# Reading a nanobody interface on an iron-sulfur protein, one mutation at a time

## The target and its site

The target is a 2Fe-2S iron-sulfur cluster-binding protein from Hyphomicrobiales, possibly one domain of a longer protein. Proteins of this family typically carry electrons.

Target sequence: MTTITFIQPDGAAREVVAKPGESGMQAATRAGVEGIIGECGGSCMCATCHVEVAPQDIGRLPPRDDIEQEMLESILTDVPEGSRLCCQIKLVPELDGLVLHVVEIAG

The binder sits over three neighboring stretches of the target. One is the cysteine-rich loop from E39 to A47, another is the helix from D66 to I75, and the last is a short piece near the end of the chain, I105 to G107. The surface is mixed: E39, D66, E70 and E73 carry negative charge, while M45, I67, M71, I75 and I105 are greasy.

The binder is a nanobody, a single antibody domain that mostly uses three loops, CDR1, CDR2 and CDR3, to touch its target. Its residues are numbered sequentially, not by an antibody scheme.

Starting binder: EVQLVESGGGVVQPGGSLRLSCVASRIDLHKHATAWYRQTPGNQRDWLATIGKKGHTGYADSVKGRFTVSRDNAKNTVYLQMNSLRPEDTALYYCRDMLHGYWGQGTLVTVSS

Predicted starting complex, target first:
């Protein structure tokens, strides 16, 4: 069982129990997490699944692939170490307790 | 001030094609991601397609294979080529600058016999 905590833009925490094979985006949208909209189908090109991974959890994730990196560079002037598009995060049991801070696009 | 201006909308029969344009001023579209959205009355805007700063593209499943996003950096313009149009593609189409979240005013596409 994999439980993820999303910190919504207003600071409110939302705990979500992942279903097998879900990405961070899929779990967030199913649970109604504010700020995660996503219809990108896992292409990471909609940027509506942008999260900052809690500092203690950054090392638990595989590195960004080239498309995720380009998209983050296309929506941020600087890309913090913990910036991820959560459609690219597969929620495996090893990630139980992961904390993701939801980021909204300005405007 | 930053402006995004969509154009190219109109009335077209099912199966037809249109090319939409999004011209930007005071922001360089090649330095950021630009996306296309559409909206029907009473509904939220739906994401359709994005082009990133290095030219990678992504599409919503509903339009994949029918719509193509592209960019002309010299004209500071992003295009949406829409082929095989269907009545359900009728909507107000917007472009969006994904760095700052600026929207255009929208251009209307109507697909009707």
């Amino acid at each position: 069982m994999t439980t993820i905590t999303f910190i919504q833009p207003d600071g409110a925490a939302r705990e979500v129990v992942a279903k097998p094979g879900e990405s961070g985006m899929q779990a967030a949208t199913r649970a109604g997490v504010e700020g995660i909209i996503g219809e990108c189908g896992g292409s990471c090109m909609c940027a509506t699944c942008h999260v900052e991974v809690a500092p203690q959890d950054i090392g638990r994730l595989p590195p960004r692939d080239d498309i995720e990196q380009e998209m983050l560079e296309s929506i941020l002037t600087d890309v913090p170490e913990g910036s991820r598009l959560c459609c690219q995060i597969k929620l495996v049991p090893e990630l139980d307790g992961l904390v993701l801070h939801v980021v909204e696009i300005a405007g | 001030e930053v402006q995004l201006v969509e154009s190219g909308g109109g009335v077209v029969q099912p199966g037809g094609s249109l090319r939409l344009s999004c011209v930007a001023s005071r922001i360089d579209l090649h330095k950021h991601a630009t996306a296309w959205y559409r909206q029907t009355p009473g509904n939220q805007r739906d994401w359709l397609a994005t082009i990133g700063k290095k030219g990678h593209t992504g599409y919503a499943d509903s339009v994949k294979g029918r719509f193509t996003v592209s960019r002309d950096n010299a004209k500071n313009t992003v295009y949406l080529q829409m082929n095989s149009l269907r009545p359900e593609d009728t909507a107000l189409y917007y472009c969006r600058d994904m760095l700052h979240g600026y929207w255009g005013q929208g251009t209307l596409v109507t697909v009707s016999s």

Everything below, structures and outcomes alike, is computed by a model and not measured in a laboratory. Each round makes one mutation in the best design so far, and the mutation is carried forward only if the new design is predicted to bind better.

## Round 1: H56R

Position 56 lies in CDR2, facing the target's helix. What happens when its histidine becomes a longer, positively charged arginine?

Result: H56R gives a better predicted binder, and it is carried forward. H56 packs on the target's E70 and hydrogen-bonds to it through both side chain and backbone. R56 gives up those hydrogen bonds for a salt bridge with E70, and also packs on the target's M45 and I67. The binder's K54 loses its backbone hydrogen bond to E70. A likely reason for the gain is that a full positive charge suits an acidic partner.

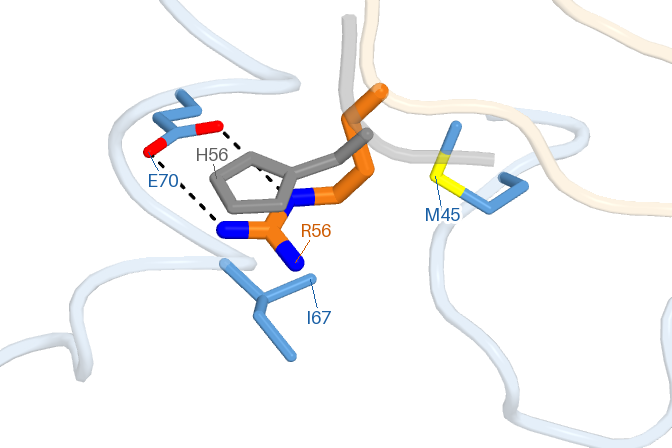
Close-up of H56R, with the old side chain in gray, the new one in orange and the target's M45, I67 and E70 in blue. Each close-up shows one of several predicted models, with close polar atoms joined by dashes; a bond that most other predictions lack is treated as absent in the text.

## Round 2: G101V

G101 is in CDR3, beside the target's I105, A106 and G107. Can this spot take a branched, greasy valine?

Result: the mutation is predicted to be strongly deleterious, so G101 stays. The glycine makes only slight contact with those three residues, and with V101 the model no longer settles on a reliable placement. Valine's extra bulk may be what this close approach cannot absorb.

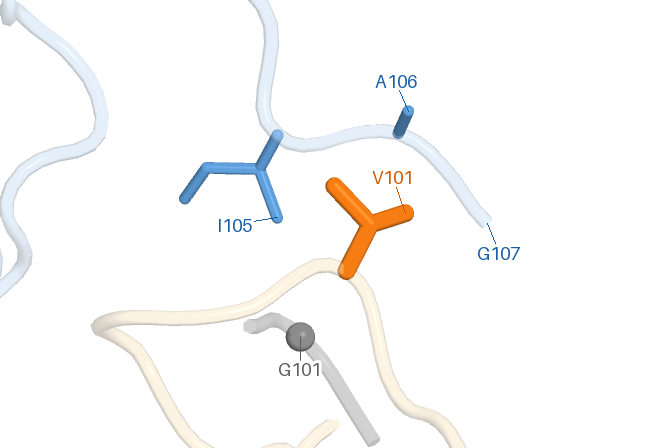
Close-up of G101V with the target's I105, A106 and G107.

## Round 3: G52H

G52, in CDR2, has no side chain and only grazes the target's S74. What does a histidine do here?

Result: G52H is predicted to boost binding and joins the best design so far. H52's side chain hydrogen-bonds to the backbone of the target's C44 and packs on M45, E70 and M71. The binder's Y37 also gains packing on E39. There are costs: W47 no longer packs on C46, K53 on E73, or K54 on E70. The new side chain probably pays for them by combining a polar contact with broad packing.

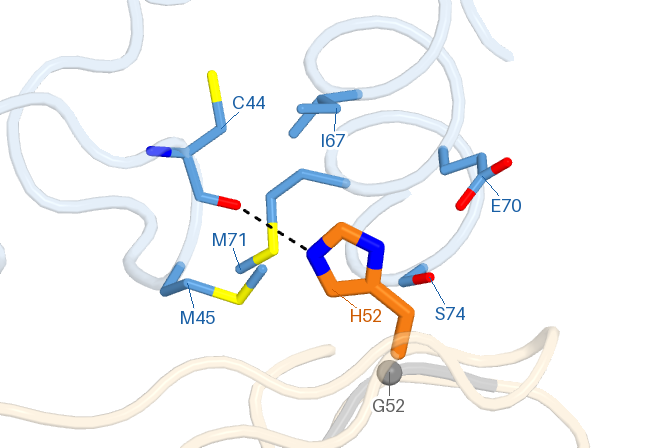
Close-up of G52H with the target's C44, M45, I67, E70, M71 and S74.

## Round 4: A33V

A33, in CDR1, packs on the target's S74 and shares a backbone-to-backbone hydrogen bond with it. Does a slightly larger greasy side chain fill the space better?

Result: no, A33V is predicted to diminish binding by a wide margin, and alanine is kept. The model has no dependable position for V33 against the target, so the contacts with S74 can't be counted on. The added size is the simplest explanation, though an uncertain model can't prove it.

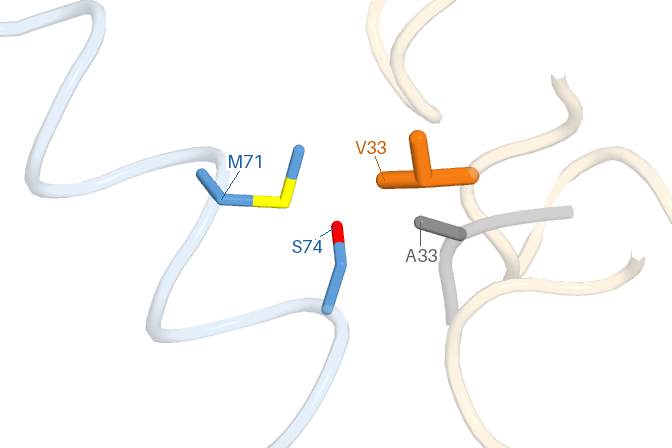
Close-up of A33V with the target's M71 and S74.

## Round 5: R56F

The arginine now at position 56 touches both greasy and acidic residues of the target. Would phenylalanine, aromatic and uncharged, serve as well?

Result: the variant is a far poorer predicted binder, and R56 remains. F56 still packs on the target's I67 but loses the packing on M45 and the salt bridge with E70. K54 trades its salt bridge with E73 for packing on E70, and H52 picks up packing on I67. Phenylalanine has no charge to offer E70, which probably accounts for much of the loss.

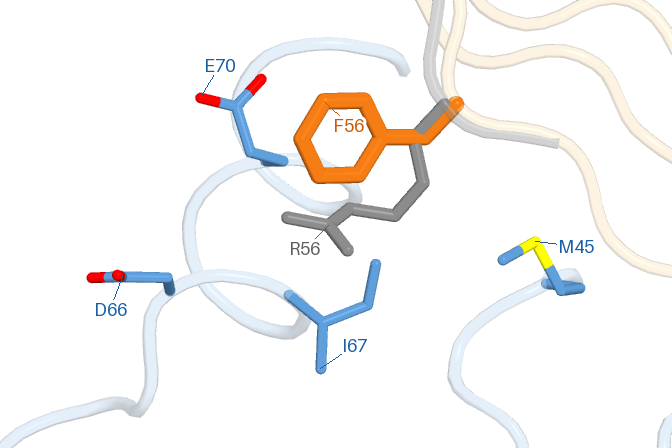
Close-up of R56F with the target's M45, D66, I67 and E70.

## Round 6: G58Y

G58 sits at the end of CDR2 and just brushes the target's M45. Could a large aromatic tyrosine turn that touch into real packing?

Result: G58Y is predicted to be strongly deleterious, and the glycine stays. No trustworthy placement emerges for Y58, so the hoped-for packing on M45 isn't there to rely on. Tyrosine is far larger than glycine, and crowding is a reasonable guess.

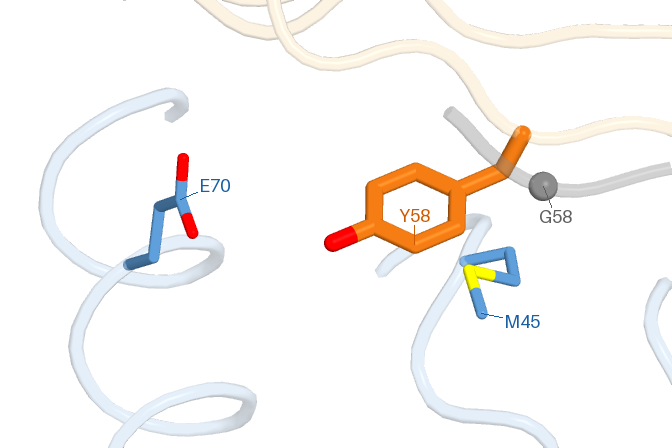
Close-up of G58Y with the target's M45 and E70.

## Round 7: R96Y

R96, at the start of CDR3, packs on the target's I105. What if tyrosine, which can both pack and hydrogen-bond, takes its place?

Result: this is a poorer predicted binder, and R96 is retained. Y96 swaps the packing on I105 for a side-chain hydrogen bond to the backbone of A106, while the neighboring M98 gains packing on M71. On paper that looks like a fair exchange, so the contacts alone don't explain the drop.

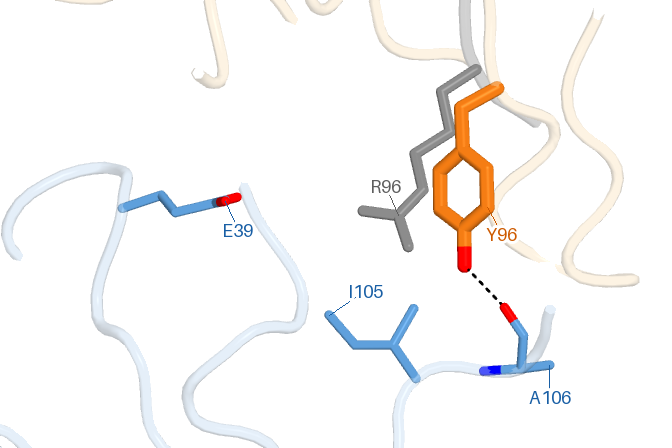
Close-up of R96Y with the target's E39, I105 and A106.

## Round 8: R56H

Histidine held position 56 at the start, before H52 was its neighbor. Does it do better in the present design?

Result: R56H is predicted to diminish binding, so arginine stays. H56 keeps the packing on the target's M45 and I67 but makes no salt bridge with E70. H52 gains packing on I67, and K54 gains packing on E70, without making up the difference. Since the greasy contacts survive, the missing charge pair is the likeliest reason.

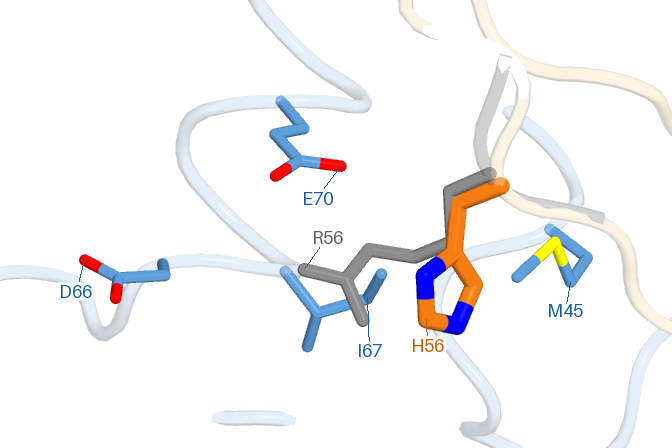
Close-up of R56H with the target's M45, D66, I67 and E70.

## Round 9: M98L

M98, in CDR3, packs on the target's C46. Leucine is also greasy, but shorter and branched. Does the shape matter?

Result: M98L is a better predicted binder and is carried forward. Oddly, L98 shows less contact, not more: it gives up C46 and lies only lightly against M45, M71, I75 and I105. The side chain remains greasy among mostly greasy neighbors, but the listed contacts don't explain the gain.

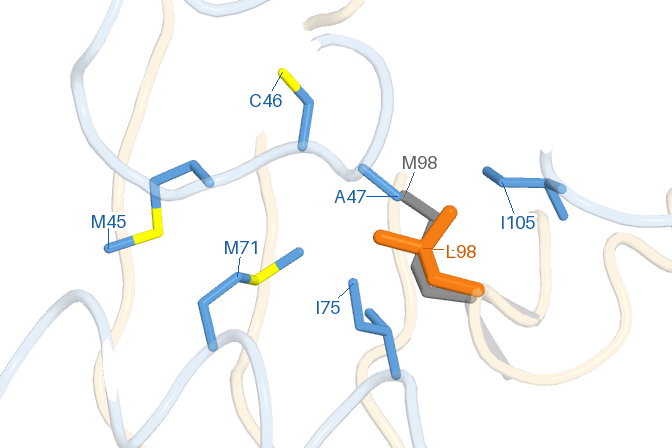
Close-up of M98L with the target's M45, C46, A47, M71, I75 and I105.

## Round 10: R96V

Back at position 96, tyrosine has already fallen short of arginine. The target's I105 is greasy, so how does a small greasy valine fare?

Result: the change is predicted to be strongly deleterious, and R96 stays. V96 holds no steady contact with the target, and the packing on I105 is gone. Valine is much shorter than arginine, which may be why it fails to keep that contact.

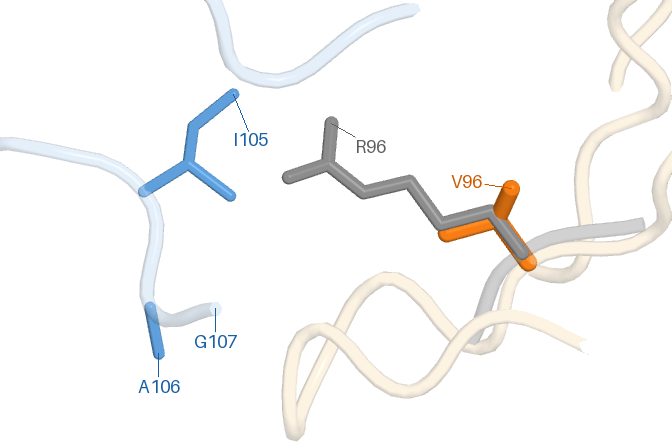
Close-up of R96V with the target's I105, A106 and G107.

## Round 11: H30S

H30 belongs to CDR1 but has no steady contact with the target. Does trimming it to a small polar serine change anything?

Result: H30S is predicted to be neutral, and the best design so far keeps its histidine. S30 has no steady contact with the target either. A side chain that doesn't take part in the interface can plausibly be swapped at little cost.

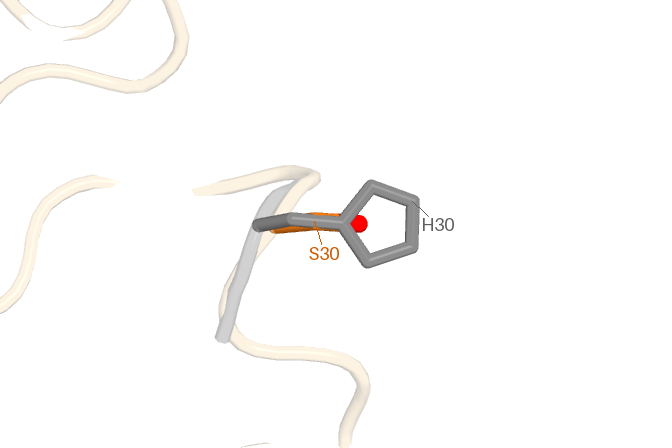
Close-up of H30S, where no target residue is near enough to be drawn.

## Round 12: R96W

Tryptophan is the largest greasy option for position 96. Can it hold on to the target's I105 where valine could not?

Result: it can, yet the design is a far poorer predicted binder, and R96 is kept. W96 packs on I105 just as arginine does, and L98 even gains packing on C46 and I75. Packing on I105 is therefore not the whole of arginine's value. Y, V and W all lack its positive charge, but no charged partner appears among the contacts, so the cause remains open.

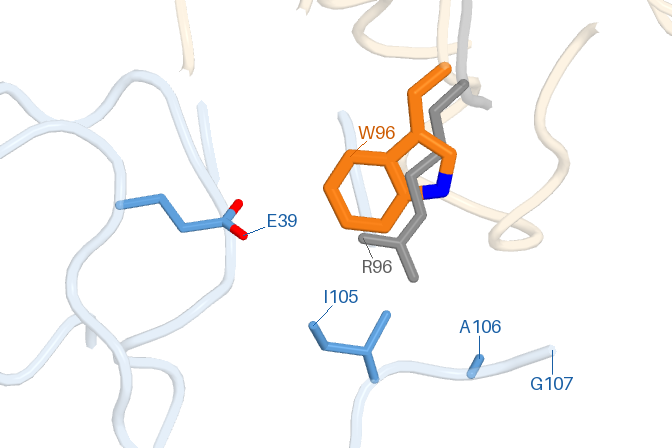
Close-up of R96W with the target's E39, I105, A106 and G107.

## Round 13: L99A

L99, in CDR3, packs on the target's I75, L76 and T77. What is the effect of cutting this greasy side chain back to alanine?

Result: L99A is predicted to be beneficial and enters the best design so far. A99 keeps only the packing on I75, and A33 loses its packing on S74. Binding is thus predicted to improve while contacts shrink. The smaller side chain may relieve some strain, but the contacts don't show it.

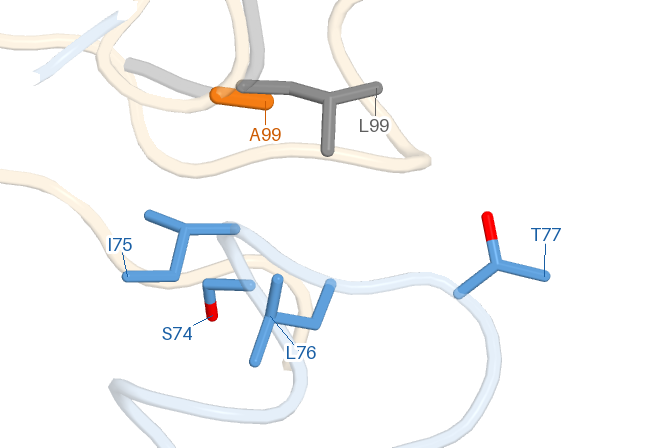
Close-up of L99A with the target's S74, I75, L76 and T77.

## Round 14: G58D

Tyrosine at position 58 was very large. Is aspartate, smaller and negatively charged, easier to place beside the target's M45?

Result: G58D is predicted to diminish binding severely, and G58 stays. D58 does pack on M45, H32 gains packing on S74 and I75, and R56 gains packing on E70. Against that, H52 loses its hydrogen bond to the backbone of C44, T50 its packing on M45, and A33 its packing on M71. The new side chain seems to disturb more than it adds.

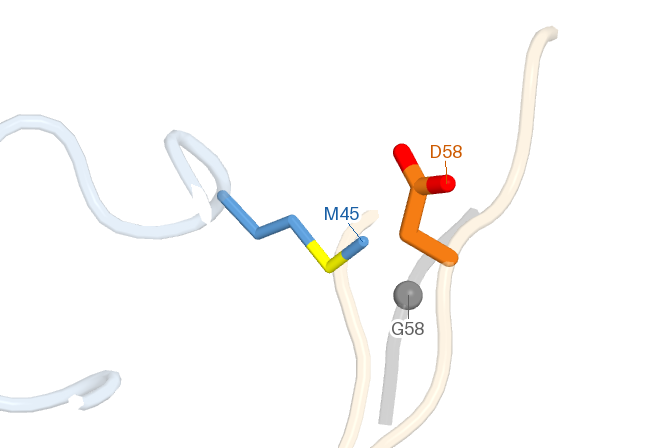
Close-up of G58D with the target's M45.

## Round 15: H52G

Does H52 still earn its place now that CDR3 has changed? Returning it to glycine puts that to the test.

Result: H52G is a poorer predicted binder, so the histidine remains. G52 only skims the target's S74, losing the hydrogen bond to C44's backbone and the packing on M45, E70 and M71. K54 gains packing on E70 and L98 on C46, but this doesn't compensate. Glycine has no side chain with which to replace what histidine provides.

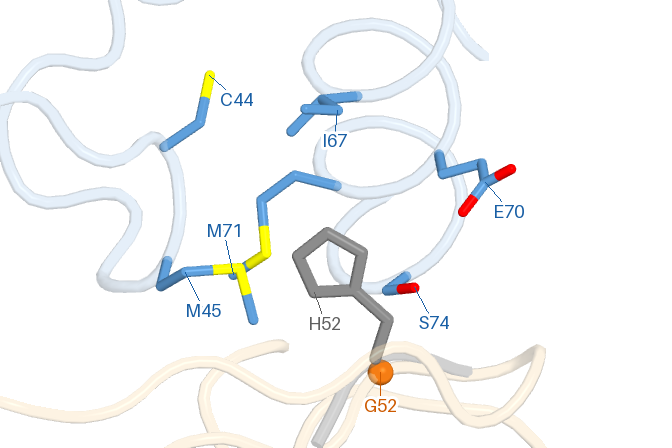
Close-up of H52G with the target's C44, M45, I67, E70, M71 and S74.

## Round 16: T50S

T50, in CDR2, packs on the target's M45 and hydrogen-bonds to its backbone through the side chain. Serine has the same hydroxyl group but one methyl fewer. Is that methyl needed?

Result: T50S makes no real difference to predicted binding, and threonine is kept. S50 retains both the hydrogen bond and the packing on M45. The shared hydroxyl is probably what makes the two interchangeable.

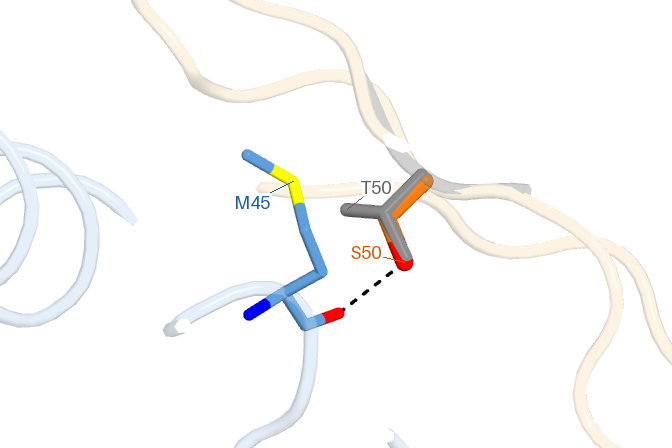
Close-up of T50S with the target's M45.

## Round 17: G58S

Serine is among the smallest side chains that could replace G58. Is it small enough?

Result: G58S is predicted to be strongly deleterious, and glycine holds its place. S58 packs on the target's M45, L98 gains packing on C46, and G101 gains a backbone-to-backbone hydrogen bond with A106. The one listed loss is H52's hydrogen bond to C44's backbone. That loss may matter, but it hardly seems enough to explain so large a drop.

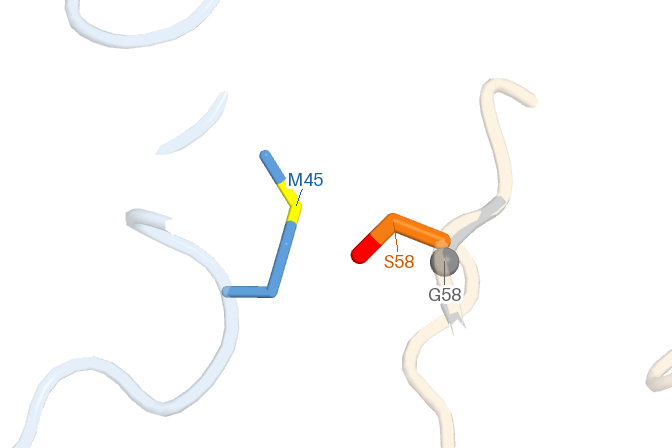
Close-up of G58S with the target's M45.

## Round 18: G58K

Lysine brings a positive charge to a site rich in acidic residues. Does that rescue a side chain at position 58?

Result: it doesn't, and G58K is a far poorer predicted binder, leaving the glycine in place. K58 packs on the target's M45 and L98 on C46, but R56 loses its packing on M45, and H52 again loses its hydrogen bond to C44's backbone. K58 forms no salt bridge, so its charge finds no evident use.

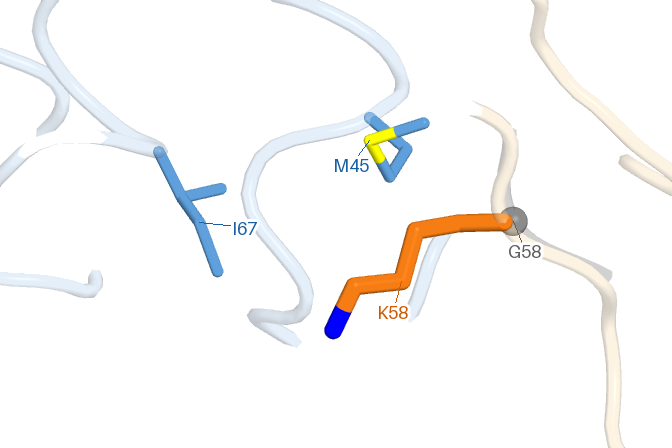
Close-up of G58K with the target's M45 and I67.

## The design that stands at the end

The overall best design carries H56R, G52H, M98L and L99A, and it is predicted to bind far better than the start.

Final binder: EVQLVESGGGVVQPGGSLRLSCVASRIDLHKHATAWYRQTPGNQRDWLATIHKKGRTGYADSVKGRFTVSRDNAKNTVYLQMNSLRPEDTALYYCRDLAHGYWGQGTLVTVSS

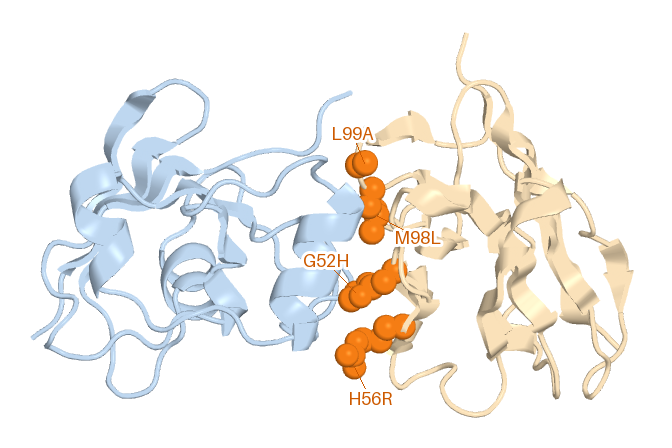
The whole final complex, with the target in pale blue, the binder in pale orange and the side chains that differ from the start as orange spheres.

## What this target wants from a binder

The predictions favor a CDR2 that does most of the work. At position 56 they favor a long, positively charged side chain: arginine packs on the target's M45 and I67 while pairing with E70, and both histidine and phenylalanine do worse. At position 52 they favor histidine over glycine, in two different versions of the design, for its hydrogen bond to C44's backbone and its packing on M45, E70 and M71. Position 50 wants a small side chain with a hydroxyl, and threonine or serine will do. K54 adds a salt bridge with E73 in the final model, though no round tests it directly.

Other positions ask for restraint. Position 58 favors glycine over tyrosine, aspartate, serine and lysine, whatever their size or charge, so extra packing on M45 is no reason to fill it. Valine is also strongly disfavored at positions 33 and 101, where alanine and glycine sit close to the target.

In CDR3, the predictions favor arginine at position 96 over tyrosine, valine and tryptophan, for reasons the contacts leave unclear. Leucine is preferred to methionine at position 98, and alanine to leucine at position 99, each on the strength of a single comparison. Position 30, away from the interface, accepts serine without visible effect.

The broader lesson is to match the acidic helix with positive charge where a partner is within reach, to keep the tight spots small, and not to judge a mutation by how many contacts it adds.